# Swapping nanobody side chains against a bacterial aldolase

The target is a bacterial 2,4-dihydroxyhept-2-ene-1,7-dioic acid aldolase, possibly just one domain of it: MADLRGARPMQTEATVATQHGALYIKKLCRHFGHKVPVQRADNKARIEFPFGDCRIVVDDNHVHFTMTVAAPDDLSRAEQVVADHFVRMATHDQPQVVWNRSRS

The starting binder is a 120-residue nanobody: QVKLQQSGGGLVQPGGSLRLSCAASESILRGYVVGWYRQAPGNQRELVATIGTNGRAVYADSVKGRFTISRDNAKNTVYLQMNNLEPGDTAVYYCNLDNFGIGGPEIDYWGQGTQVTVSS

In silico complex, binder last:
Amino acid sequence: MADLRGARPMQTEATVATQHGALYIKKLCRHFGHKVPVQRADNKARIEFPFGDCRIVVDDNHVHFTMTVAAPDDLSRAEQVVADHFVRMATHDQPQVVWNRSRS
Amino acid sequence: QVKLQQSGGGLVQPGGSLRLSCAASESILRGYVVGWYRQAPGNQRELVATIGTNGRAVYADSVKGRFTISRDNAKNTVYLQMNNLEPGDTAVYYCNLDNFGIGGPEIDYWGQGTQVTVSS
């Protein structure tokens, strides 16, 4: 019998449709860069939260979030923090963030 | 109202050690990420270290291996142990509690600042 049933997810991802992704990620990185380590290069960014690692890829029509959390109980916190701040900065088109969880 | 009282700074020679303390006036530490930041004259405030509610710590590259952040929720106190200090560590150090907007508005509190001077 596999012990993997009921395992709690430690990774989540979202793909957000927007043509303003570069602007929104610049704002997000500036906000969190005052608080936690942030690396930004080209179309990619990484935000190192105490509760998890957030990696971002931007293309012309989407923003792709991938987060891996330190503990399963932090997953909801990580999703809420990133999505709430992203939506606050997304003033041009009010995009929706839908998370899809998986084991990491 | 929450107050953060800092202590433990001072003048030290290169290679020396200091331990900074930051005590919260109320039992709120469990709900907050704790951070230490520093600001040298003429520079922007920069992150030194953070420690999450789960105890996971993240450090700026410039202090990794030399500084250790910790929290004692029972005493409502956070610490920064600074070892092998260098002149470049000279700054005013600030402790910070930040809820990152969890469950409501984004709320943070700052300590008053503690001077650390590393000079031969």

The target's site includes helices carrying K35, D74, R77, V81 and H85, a strand carrying F49, and loops carrying V36, P37, P50, F51 and A70. The nanobody meets it with all three binding loops (CDRs) and some framework residues. Numbering runs sequentially along each chain, without an antibody scheme.

All structures and binding effects here are computed, and only experiments could confirm them. Each trial swaps binder residues in the parent sequence, the best design up to that point.

## Trial 1: V58A, F100L, E106L

Q: What happens with V to A at position 58, F to L at 100 and E to L at 106?

A: The design scores far below the parent sequence, with no reliable binding pose. In the parent, V58 touches target P37, F100 nestles among target F32, K35, V36, F49, F51 and V81, and E106 makes polar bonds to target H31, K35 and H85. The swaps shrink greasy side chains and remove a charge, and their effects can't be separated here.

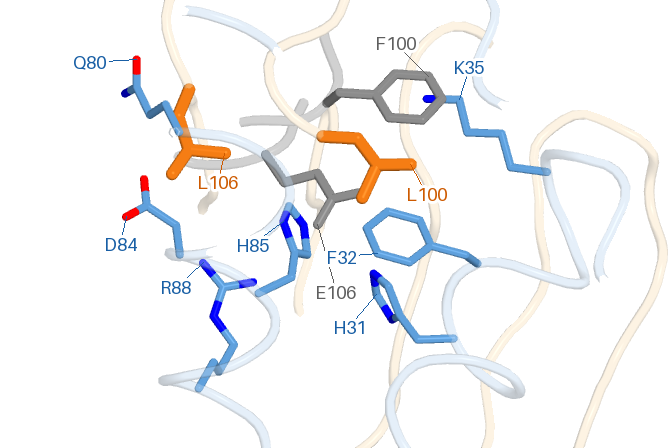
F100L and E106L near target H31, K35 and H85, with old side chains gray, new ones orange and target residues blue. Throughout, dashed lines are the polar contacts of just the one model drawn; the text goes by what most predictions agree on, which may be fewer bonds.

## Trial 2: R56K, F100I, D108E

Q: How about R to K at position 56, F to I at 100 and D to E at 108?

A: Predicted binding is much weaker, and the pose is uncertain. The parent's R56 hydrogen-bonds to the backbone of target P50, while D108 only grazes target K35. Charges are preserved, so losing the F100 ring is a plausible but unisolated cause.

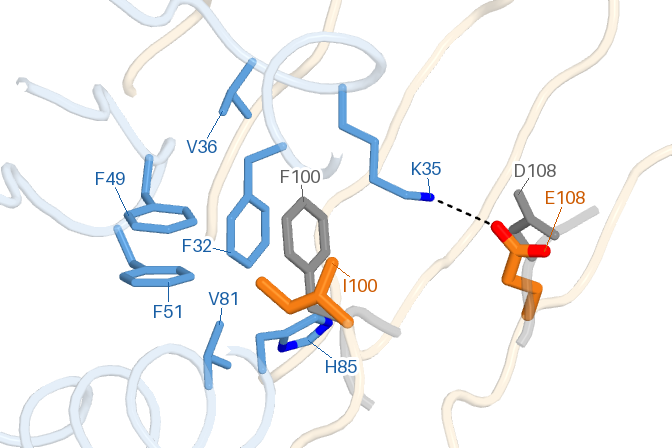
F100I and D108E with target K35, F49, F51 and V81.

## Trial 3: V33F, N54G, D108E

Q: What follows from V to F at position 33, N to G at 54 and D to E at 108?

A: This design scores above the parent sequence and replaces it, carrying all three swaps forward. In CDR1, F33 extends valine's contact with target P50 to F51. The longer E108 forms a salt bridge with target K35, while binder E106 loses its own. G54 gives up a hydrogen bond to target D74. No single swap can claim the gain.

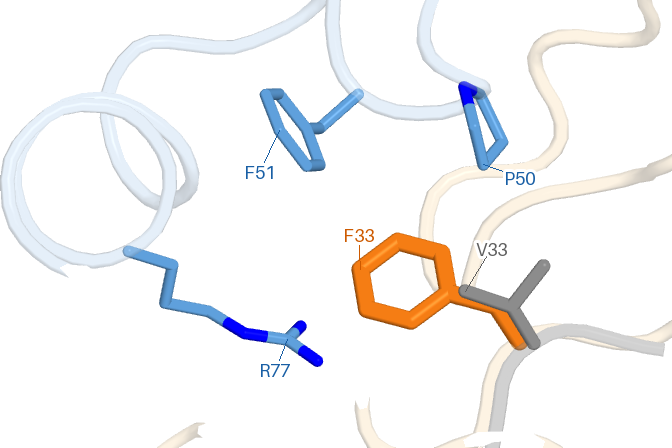
V33F beside target P50, F51 and R77.

## Trial 4: G101D

Q: What does G to D at position 101 do in CDR3?

A: It is predicted to bind far more weakly. Glycine skims target Q80, whereas aspartate skims target R88, and binder I102 trades target R77 and V81 for D84. The loop may need glycine's flexibility to seat its neighbors.

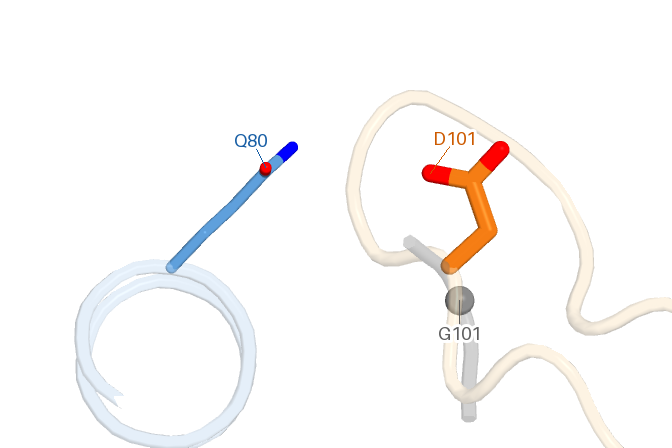
G101D near target Q80.

## Trial 5: F33W

Q: How does F to W at position 33 fare?

A: It scores below the parent. Tryptophan keeps target F51, reaches R77 and V81, and hydrogen-bonds to D74. However, it leaves target P50, and binder R56 loses its current hydrogen bond to the backbone of target F49. The wider reach apparently doesn't repay those losses.

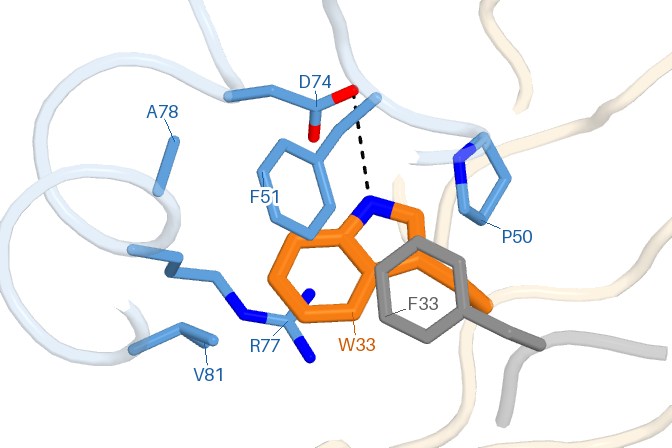
F33W among target P50, F51, D74, R77 and V81.

## Trial 6: V58A

Q: What about V to A at position 58 alone?

A: The design falls far below the parent, and no dependable pose emerges. This CDR2 valine rests against target P37, and alanine is probably too short to preserve that nonpolar contact.

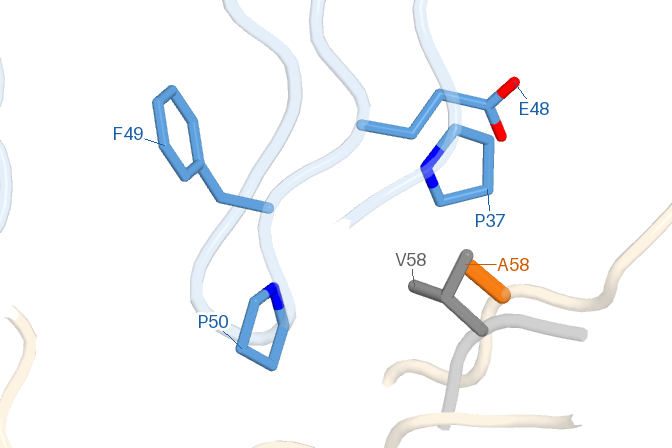
V58A beside target P37, E48, F49 and P50.

## Trial 7: T50A

Q: What is the effect of T to A at position 50?

A: Predicted binding weakens. Binder T50 in CDR2 sits against target P50, which alanine only brushes, and binder E106 loses its packing against target H85. The smaller side chain likely leaves a gap beside the proline.

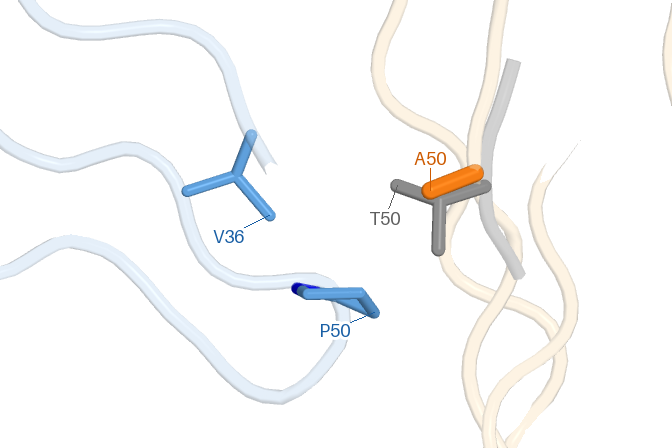
T50A with target V36 and P50.

## Trial 8: F33L

Q: And F to L at position 33?

A: Leucine scores far below phenylalanine, leaving the pose unresolved. Both are hydrophobic, but a flat ring may fit target P50 and F51 better than leucine's branched tip.

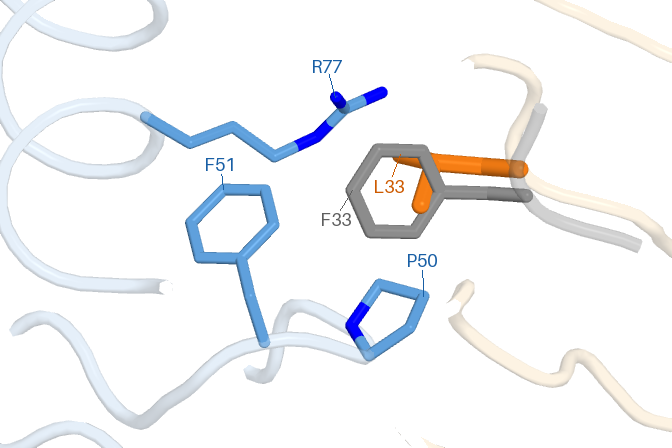
F33L near target P50, F51 and R77.

## Trial 9: F100L

Q: What does F to L at position 100 do by itself?

A: The design is predicted to bind much more weakly, without a trustworthy pose. The parent's F100 fills a largely greasy pocket of target K35, V36, F49, P50, F51 and V81. Both leucine here and isoleucine in trial 2 fit the idea that this pocket favors a large aromatic ring.

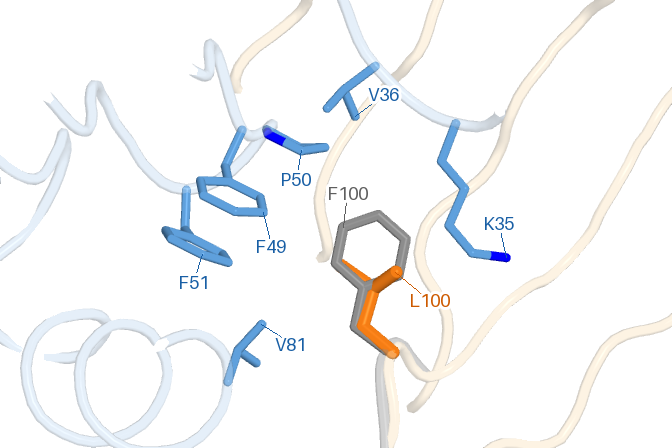
F100L among target K35, V36, F49, P50, F51 and V81.

## Trial 10: T53Y, R56D, E106Q

Q: What comes of T to Y at position 53, R to D at 56 and E to Q at 106?

A: The combination scores far below the parent and yields no credible pose. The parent's T53 lightly touches target D74 and R77, R56 bonds to the backbone of target F49, and E106 hydrogen-bonds to target H85. Added bulk, a reversed charge or a neutralized one could each contribute.

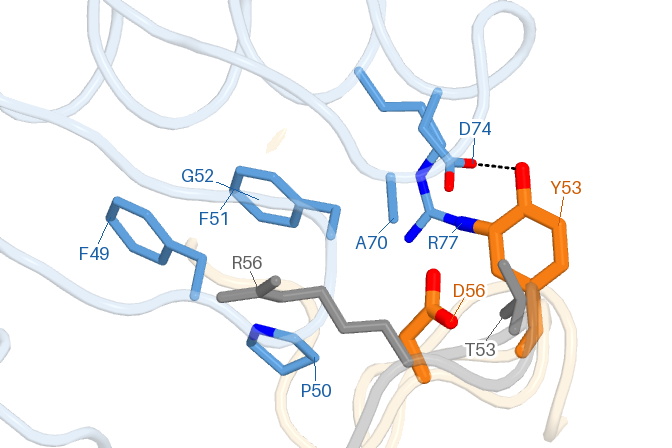
R56D and T53Y with target F49, P50, D74 and R77.

## Trial 11: V58I

Q: How does V to I at position 58 compare?

A: It scores below the parent. Isoleucine keeps target P37 and adds E48 and F49, but binder L47 loses contact with target K35. Together with the alanine result, this suggests a space sized for valine.

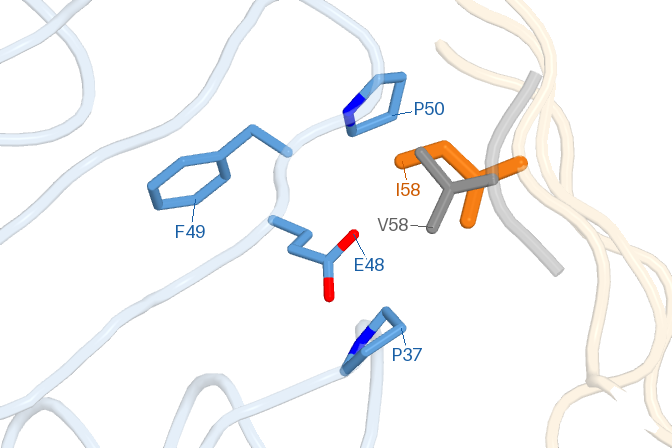
V58I against target P37, E48 and F49.

## Trial 12: R56Q

Q: What happens with R to Q at position 56?

A: Predicted binding becomes far weaker. Arginine lies along target P50, G52 and A70 while hydrogen-bonding to the F49 backbone. Glutamine loses that bond and only grazes target P50 and A70, so it seems to cover this surface poorly.

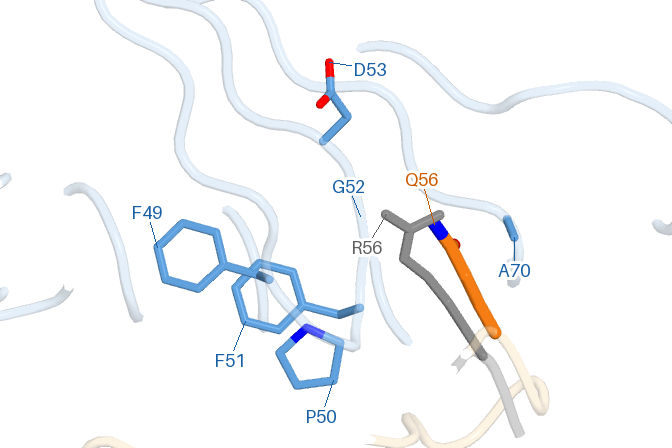
R56Q near target F49, P50, G52 and A70.

## Trial 13: G52R

Q: What about G to R at position 52 in CDR2?

A: The design scores below the parent. Glycine just brushes target P50, whereas arginine forms a salt bridge with target D74 but sits near the like-charged R77. The pose shifts, and binder L47 leaves target K35, V36 and P37. Repulsion and displacement may outweigh the new bridge.

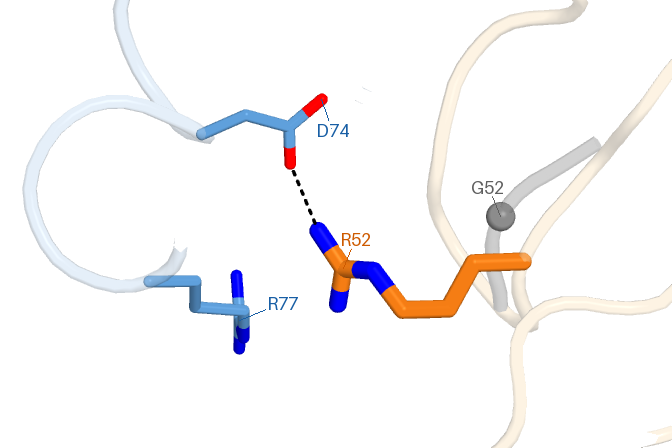
G52R with target D74 and R77, the old binder overlaid on the new pose.

## Trial 14: T50I, G52E, I102Y

Q: How do T to I at position 50, G to E at 52 and I to Y at 102 fare together?

A: They score about level with the parent, which stays in place. I50 adds target V36, E52 settles against target P50, and Y102 keeps target R77 while exchanging V81 for Q80. Meanwhile, binder R56 loses its backbone hydrogen bond and F100 leaves target P50. Gains and losses may cancel.

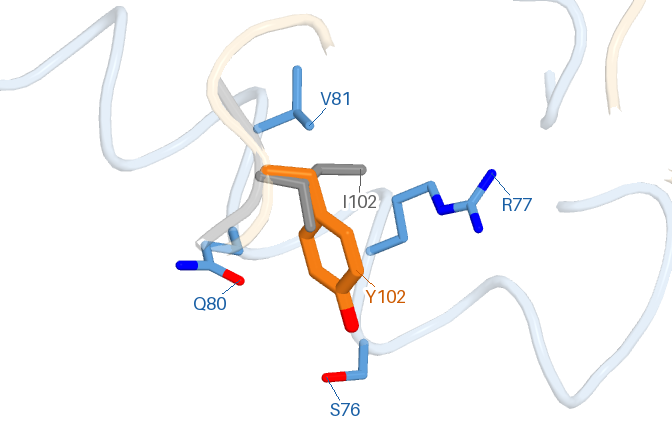
I102Y beside target R77, Q80 and V81.

## Trial 15: G54S

Q: What does G to S at position 54 do?

A: The design is predicted to bind far more tightly and becomes the parent sequence. Glycine has no lasting target contact, while serine lightly touches target A70, A71 and D74. Such faint contacts don't explain so large a gain, though serine might steady CDR2 by limiting its flexibility.

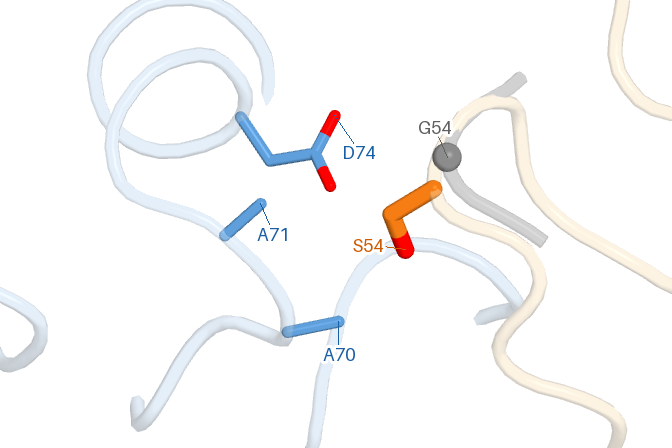
G54S near target A70, A71 and D74.

## Trial 16: R56H

Q: How does R to H at position 56 compare?

A: Predicted binding is essentially unchanged, and the parent keeps arginine. Histidine loses the bond to the target F49 backbone and the contact with target G52, but still lies against P50 and A70. Covering those two may matter more than the bond or a full positive charge.

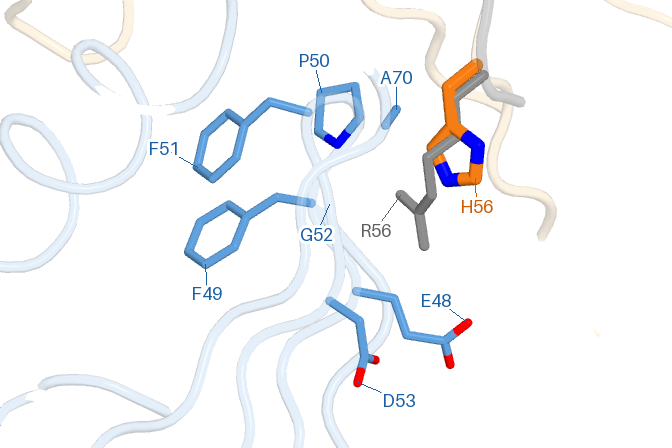
R56H with target F49, P50, G52 and A70.

## Trial 17: F33L

Q: What does F to L at position 33 do with S54 present?

A: It again scores far below the parent. This time leucine is modelled against target P50 and F51, like phenylalanine. However, binder T53 loses a hydrogen bond to target R77, and F100 leaves target P50. The ring may help position its neighbors.

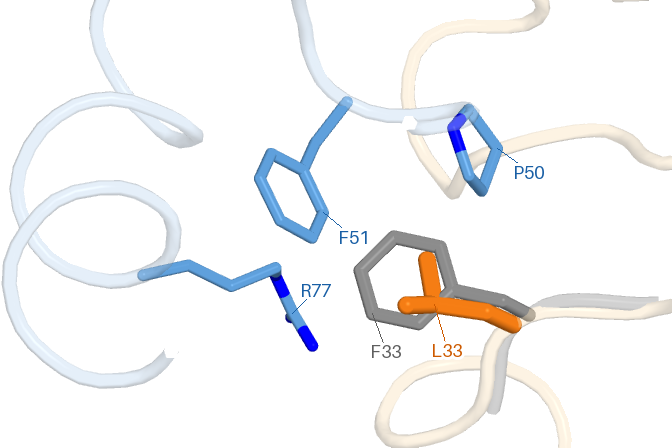
F33L alongside target P50, F51 and R77.

## Trial 18: R56M

Q: What is the effect of R to M at position 56?

A: Methionine is predicted to bind more weakly. It keeps target G52 but loses P50, A70 and the F49 backbone bond, although binder E106 gains a salt bridge with target K35. As with glutamine, poor coverage of target P50 and A70 may be the cost.

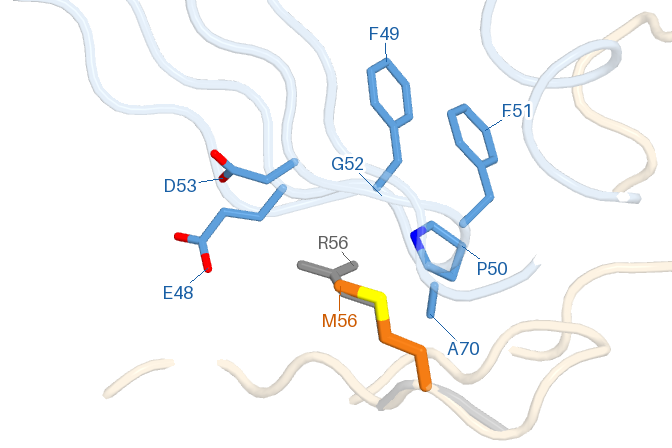
R56M near target F49, P50, G52 and A70.

## The final design

The best design comes from trial 15. It carries V to F at position 33, N to S at 54 (by way of G) and D to E at 108, and scores far above the start, with a confidently predicted interface.

Its sequence is: QVKLQQSGGGLVQPGGSLRLSCAASESILRGYFVGWYRQAPGNQRELVATIGTSGRAVYADSVKGRFTISRDNAKNTVYLQMNNLEPGDTAVYYCNLDNFGIGGPEIEYWGQGTQVTVSS

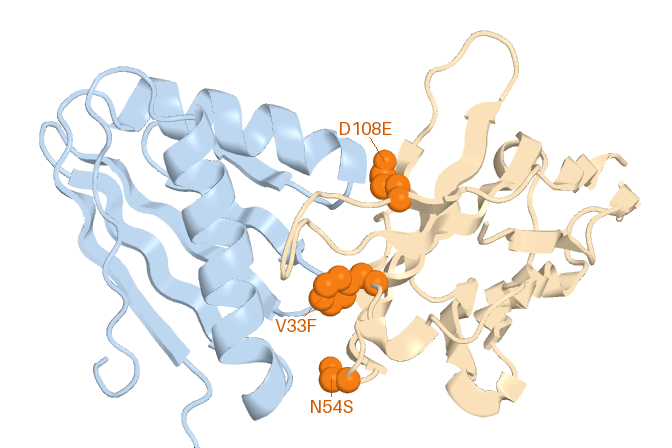
The final complex, with the target pale blue, the binder pale orange and side chains that differ from the start as orange spheres.

## What this target wants

The predictions favor a closely fitted hydrophobic center. Binder F100 occupies the pocket around target F49, F51 and V81, while F33 covers target P50 and F51. Binder V58 and L47 meet target P37, T50 meets target P50, and I102 rests on target R77 and V81.

Polar contacts surround that center. Binder D98 and E108 pair with target K35, whose backbone also bonds to binder Y37. Binder E106 engages target H85 and R88, and T53 bonds to target R77. On the binder, serine is strongly favored over glycine at 54, and arginine or histidine at 56 can cover target P50 and A70.

The predictions disfavor leucine at binder positions 33 and 100, tryptophan at 33, alanine at 50 or 58, isoleucine at 58, and glutamine or methionine at 56. They also argue against aspartate at 101 and arginine at 52. Extra contacts appear to offer little here when they disturb those already in place.